Q: The target is a phage protein from Eubacteriales.

Target sequence: MNVNQKIENALSDLVAGNIWPLACPLEEKPNTFAVYMIERTTPADYGDDSHSEWIQHLEITWFSRSASGSKRKPVNYLAAEEKIIAALETAGFTVKNSIPGYEGDTGYTTCTITFCIRKEQ

Starting minibinder: MKRSYRSGDLRLEVEAVGNRLRFRFREPGDSEWREAELPASEQREIRDKFDDLEEVIEYLYRVSERQ

This is the structural model for those sequences.
């Protein structure tokens, strides 16, 4: 199972299956969904660059909006963030950073989480 | 809704339009953006075949040459 499938398996239930690489392909975007990508792969050990030990660095953005405009409260964001981080850690990822955001054009509250995993050789 | 990704000098923009994904991307050292379009069903192939942004952009470059 490649790392992209690991991400989807870990998080699918939290977004009702609405998780995709890069972009949501649906014309009508779900009220809650996530998109991810592998940004880069870097050496794992600084002094041992002749080996195939690598770290994959990844990003996921979680999107949420209420069905009826501004009814959703900010507290739901924090609970969702904690669940996403816990699910990633349970799947073997190391979470690096979590940055909240908001897309005014679409009304989504967002959370962008960067994380990594050691690529096995 | 348009998504933008970057890693080093690599740049990728992706947008779903109808049942297709439109990409704009730039390789290291290029000043010009390139474009490619794939059916939305091709997202699974990207998930299954490519490990990072560089590999995705290399694939999209080849797609753009055929379009």

A: Every structure and binding outcome discussed here is a computational prediction, not a measurement.

Q: What does p.Met1Ala + p.Gln43Tyr + p.Ile46Met do to the binder?

A: Terminal Met1 lies against the target's Phe33, Phe63, Thr106 and Tyr108. In helix 1, Gln43 meets target Trp20, Pro21 and Pro25, and Ile46 meets Leu22. The candidate is predicted to be deleterious. Ala1 leaves the aromatic patch, Tyr43 loses Trp20, and Met46 only grazes Leu22. Lost nonpolar contact is the likely cost, though no single substitution can be blamed.

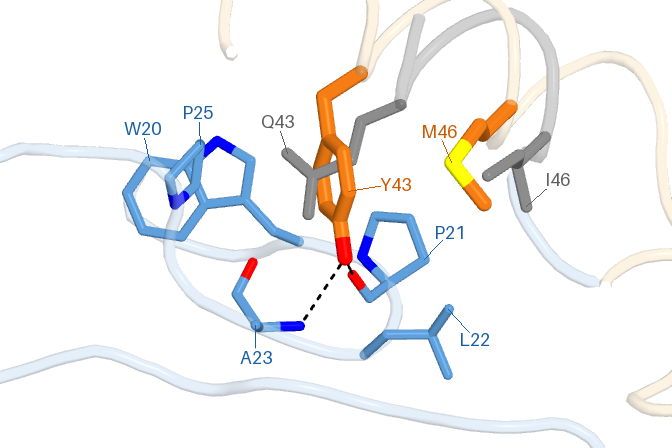
p.Gln43Tyr and p.Ile46Met by target Trp20 through Ala23 and Pro25, with old side chains gray, new ones orange and target residues blue. Each close-up shows one of several predicted models, with close polar atoms joined by dashes; only those that persist from model to model count as bonds in the text.

Q: And p.Ala40Trp?

A: Ala40, in helix 1, just brushes target Pro25. The substitution is predicted to be harmful. Tryptophan rests on Pro25, but binder Val14 loses target Leu22, so its bulk may disturb the neighboring fit.

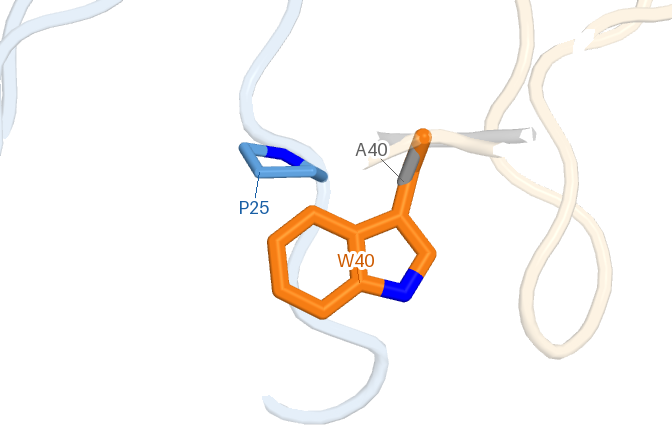
p.Ala40Trp beside target Pro25.

Q: How about p.Arg3Gln + p.Tyr5Trp + p.Gln43Leu?

A: In strand 1, Arg3 forms a salt bridge with target Glu103 and a hydrogen bond with Thr61, while Tyr5 contacts Leu22 and Met37. Gln43 hydrogen-bonds to the target backbone at Pro21 and Ala23. The combination is predicted to be beneficial and becomes the current lead. Trp5 keeps tyrosine's hydrogen bond to the Leu22 backbone and also reaches Val35, Tyr36 and Glu59. Leu43 adds contact with Leu22. Broader packing plausibly outweighs the polar bonds lost at positions 3 and 43.

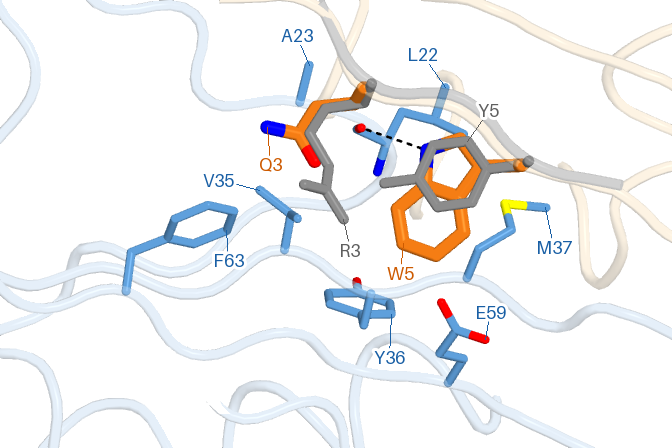
p.Tyr5Trp and p.Arg3Gln among target Leu22, Ala23, Val35, Tyr36, Met37, Glu59 and Phe63.

Q: What about p.Lys2Ile?

A: Lys2, in the opening loop, has no lasting target contact. The change is predicted to be neutral and is not kept. Isoleucine finds no partner either.

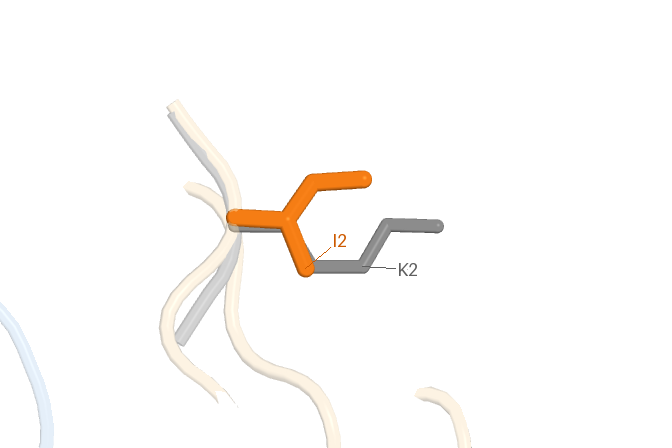
p.Lys2Ile, with no target residue near enough to draw.

Q: And p.Trp5Phe?

A: Trp5 spans target Leu22, Val35, Tyr36, Met37 and Glu59. Phenylalanine is predicted to be damaging. It retains only Leu22 and Met37 and cannot donate the hydrogen bond to the Leu22 backbone, suggesting that both ring size and a donor matter.

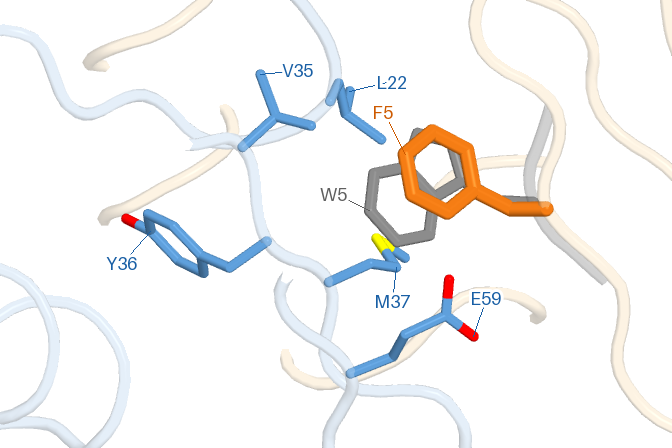
p.Trp5Phe with target Leu22, Val35, Tyr36, Met37 and Glu59.

Q: What does p.Ala40Thr do?

A: Ala40 is at the fringe of target Pro25. Threonine is predicted to be tolerated, without displacing the current lead. It meets Pro25 more fully, which apparently is not enough to help.

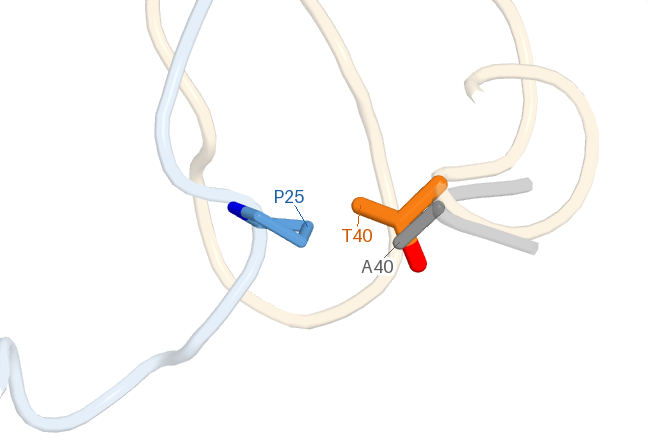
p.Ala40Thr next to target Pro25.

Q: How does p.Met1Phe + p.Leu43Asn + p.Arg47Gln fare?

A: Met1 occupies the aromatic patch, Leu43 covers target Trp20, Pro21, Leu22 and Pro25, and Arg47 in helix 1 pairs with target Glu8. The net effect is predicted to be neutral, so the current lead stays. Phe1 holds the patch and adds target Lys29. Asn43 trades Trp20 and Pro25 for hydrogen bonds to the target backbone, and Gln47 loses the salt bridge but reaches Ile38. Gains and losses may cancel.

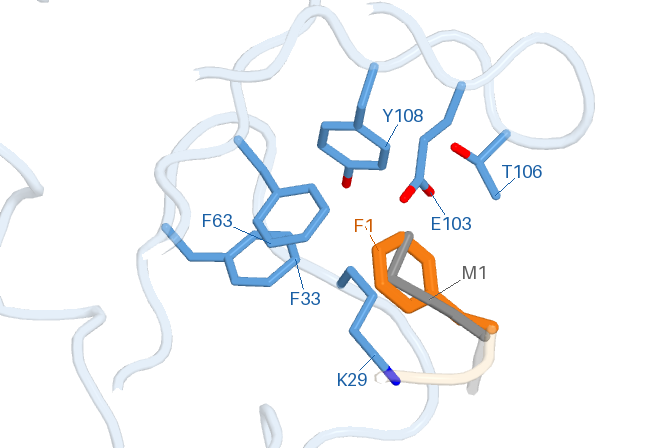
p.Met1Phe with target Lys29, Phe33, Phe63, Glu103, Thr106 and Tyr108.

Q: And p.Arg6Phe + p.Asp48Gly + p.Asp51Ser?

A: Arg6 in strand 1 skims target Glu39, Asp48 in helix 1 hydrogen-bonds to Gln5, and loop residue Asp51 skims Ile38 and Gln56. This candidate is predicted to be harmless, though no advance, and is set aside. Phe6 and Ser51 remain marginal and Gly48 loses Gln5, so these side chains seem to contribute little.

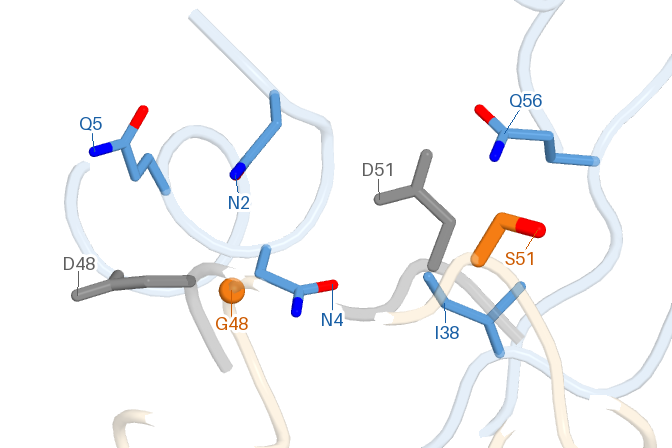
p.Asp51Ser and p.Asp48Gly near target Asn2, Asn4, Gln5, Ile38 and Gln56.

Q: What comes of p.Met1Lys + p.Leu21Asn + p.Ile46Met?

A: Met1 sits on the aromatic patch and Ile46 on target Leu22, while Leu21 in strand 3 has no stable contact. The set is predicted to be strongly deleterious. Lys1 abandons the patch for a salt bridge with target Asp105, Asn21 grazes Pro25, and Met46 keeps Leu22. Binder Leu43 also loses Trp20 and Pro21. The new charge pair probably cannot repay so much lost packing.

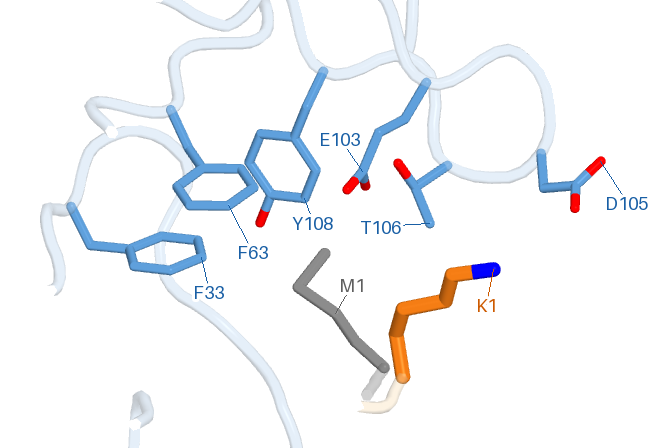
p.Met1Lys with target Phe33, Phe63, Glu103, Asp105, Thr106 and Tyr108.

Q: And p.Leu43Arg alone?

A: Leu43 covers target Trp20, Pro21, Leu22 and Pro25. Arginine is predicted to be harmful. It keeps only the prolines and, unlike asparagine, makes no compensating hydrogen bonds. A charge probably suits this nonpolar surface poorly.

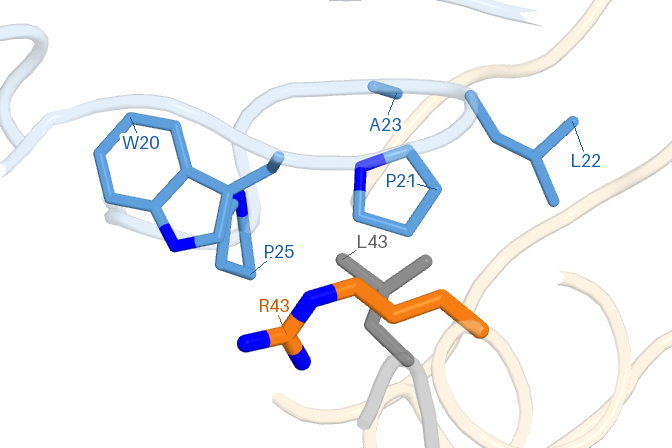
p.Leu43Arg against target Trp20 through Ala23 and Pro25.

Q: What about p.Gln3Leu + p.Arg47Lys + p.Leu53Val?

A: Gln3 touches target Ala23, Val35 and Phe63, Arg47 lies along Asn4 and pairs with Glu8, and Leu53 in helix 2 touches Met37. Together they are predicted to be damaging. Leu3 keeps the same partners and Lys47 keeps the salt bridge, but packing against Asn4 and Met37 disappears. The shorter side chains at 47 and 53 may be responsible.

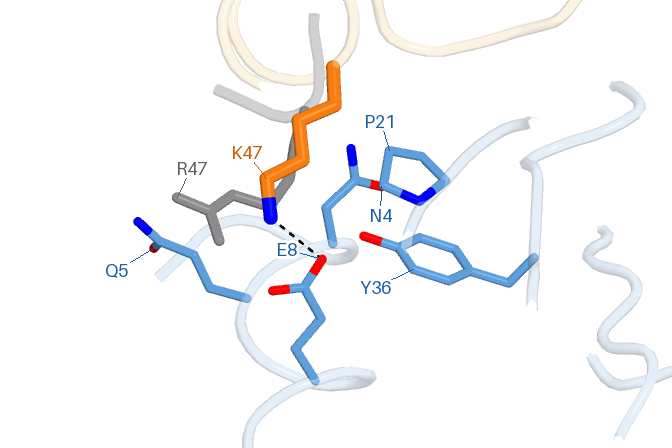
p.Arg47Lys with target Asn4, Gln5, Glu8, Pro21 and Tyr36.

Q: And p.Trp5Pro + p.Ser7Tyr + p.Leu43Ile?

A: Trp5 and its strand neighbor Ser7 hydrogen-bond to the target backbone at Leu22 and Glu39, respectively, and Leu43 reaches Trp20. The candidate is predicted to be severely damaging. Both hydrogen bonds vanish, Pro5 retains only Met37, and Ile43 misses Trp20. Proline may also distort the strand.

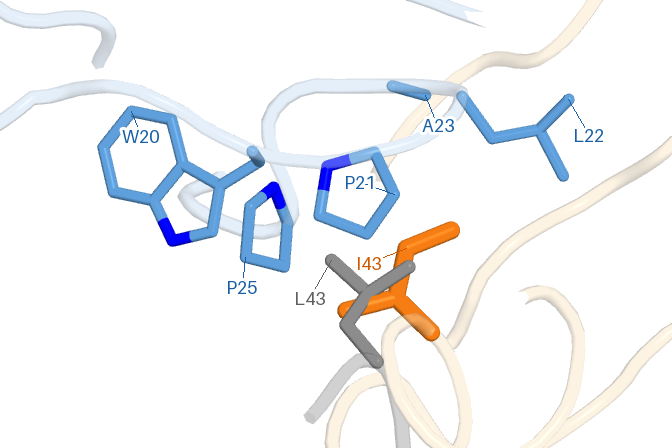
p.Leu43Ile by target Trp20 through Ala23 and Pro25.

Q: What does p.Ala40Pro do?

A: Ala40 has only glancing contact with target Pro25. Proline is predicted to be advantageous, and this becomes the current lead. Pro40 settles against Pro25, as does binder Leu21, while binder Leu12 gains target Leu22. Tryptophan and threonine also reached Pro25, so the benefit may come from a compact, rigid ring steadying the start of the helix.

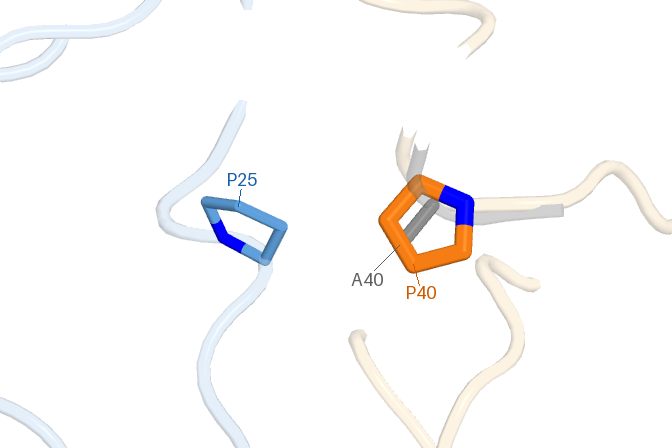
p.Ala40Pro against target Pro25.

Q: And p.Ser7Ala?

A: Ser7 hydrogen-bonds to the backbone of target Glu39. The substitution is predicted to be deleterious. Alanine still touches Glu39, but the bond is gone, which suggests the hydroxyl matters.

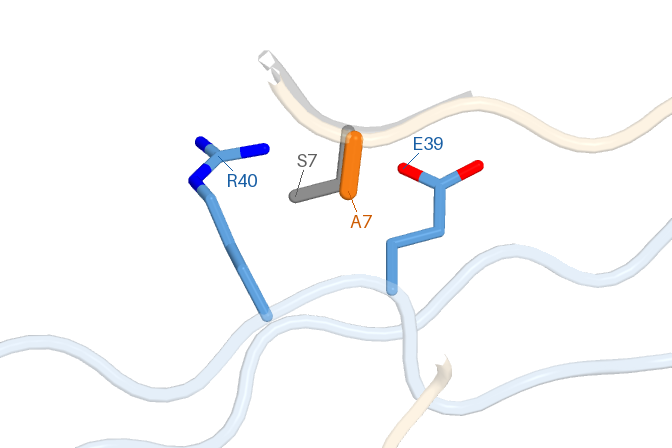
p.Ser7Ala near target Glu39 and Arg40.

Q: How about p.Leu21Tyr?

A: Binder Leu21 now rests against target Pro25. Tyrosine is predicted to be very harmful. It gains a hydrogen bond to the target's Ala23 backbone, but binder Leu43 loses Trp20 and Pro25, and Leu12 loses Leu22. The larger ring seems to crowd its neighbors out of position.

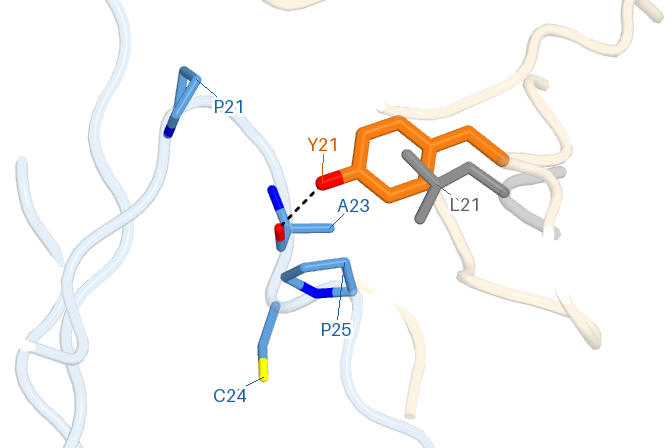
p.Leu21Tyr with target Pro21, Ala23, Cys24 and Pro25.

Q: And p.Ile46Leu?

A: Ile46 presses against target Leu22. Its isomer is predicted to be damaging. Leucine scarcely reaches Leu22, and binder Leu12 and Leu43 lose Leu22 and Trp20, respectively. Isoleucine's branching near the backbone may give the better fit.

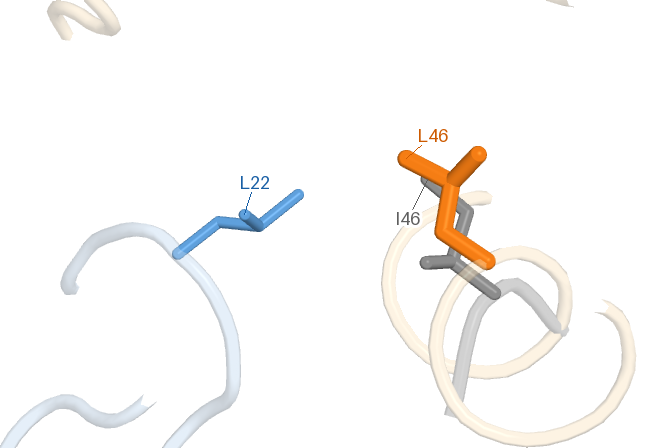
p.Ile46Leu beside target Leu22.

Q: What about p.Ala16Ile + p.Leu43Met + p.Asp52Glu?

A: Ala16 in strand 2 and Leu43 both touch target Pro25, and loop residue Asp52 touches Ile38. The combination is predicted to be deleterious. Ile16 keeps Pro25, but Met43 and Pro40 lose it. Glu52 shifts to target Arg40 and Thr41, and binder Asp51 loses a salt bridge with Lys119. Crowding around Pro25 is a possible cause, though the effects cannot be separated.

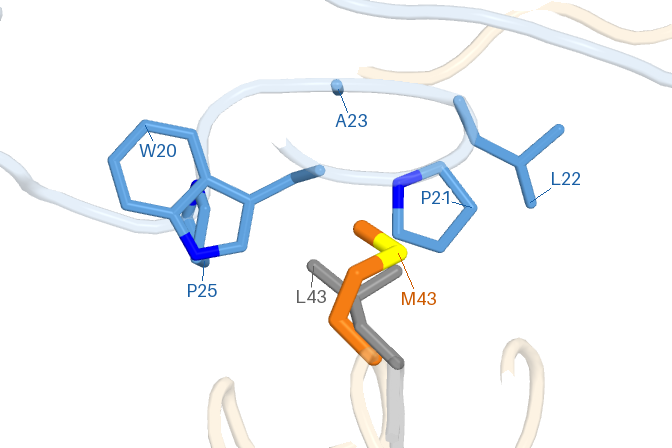
p.Leu43Met with target Trp20 through Ala23 and Pro25.

Q: Which design is best overall?

A: It carries p.Arg3Gln + p.Tyr5Trp + p.Ala40Pro + p.Gln43Leu. It is predicted to be far better than the start, with a confidently modelled interface.

Its sequence is: MKQSWRSGDLRLEVEAVGNRLRFRFREPGDSEWREAELPPSELREIRDKFDDLEEVIEYLYRVSERQ

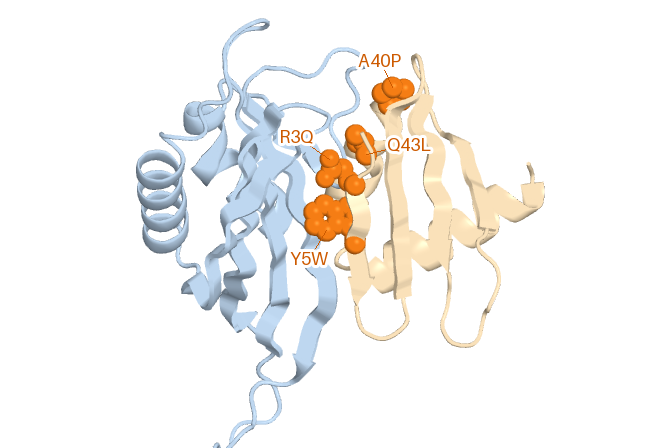
The whole final complex, with the target pale blue, the binder pale orange and side chains that differ from the start as orange spheres.

Q: What does this target want from a binder?

A: The predictions favor close nonpolar packing around the target's Trp20 to Pro25 loop, supplied by binder Leu12, Val14, Ala16, Leu21, Pro40, Leu43 and Ile46. They favor tryptophan at position 5 and serine at 7, each hydrogen-bonded to the target backbone. At position 1, methionine or perhaps phenylalanine suits the aromatic patch. Arg47 pairs with target Glu8, though a candidate without that salt bridge holds level, and main-chain hydrogen bonds tie binder positions 47 and 50 to target Asn4, and 53 to Ile38.

The predictions disfavor large aromatics at 21 and 40, arginine at 43, leucine at 46, and removing the hydrogen-bond donors at 5 and 7. Pulling position 1 off its patch also looks costly, though that evidence comes only from combined substitutions.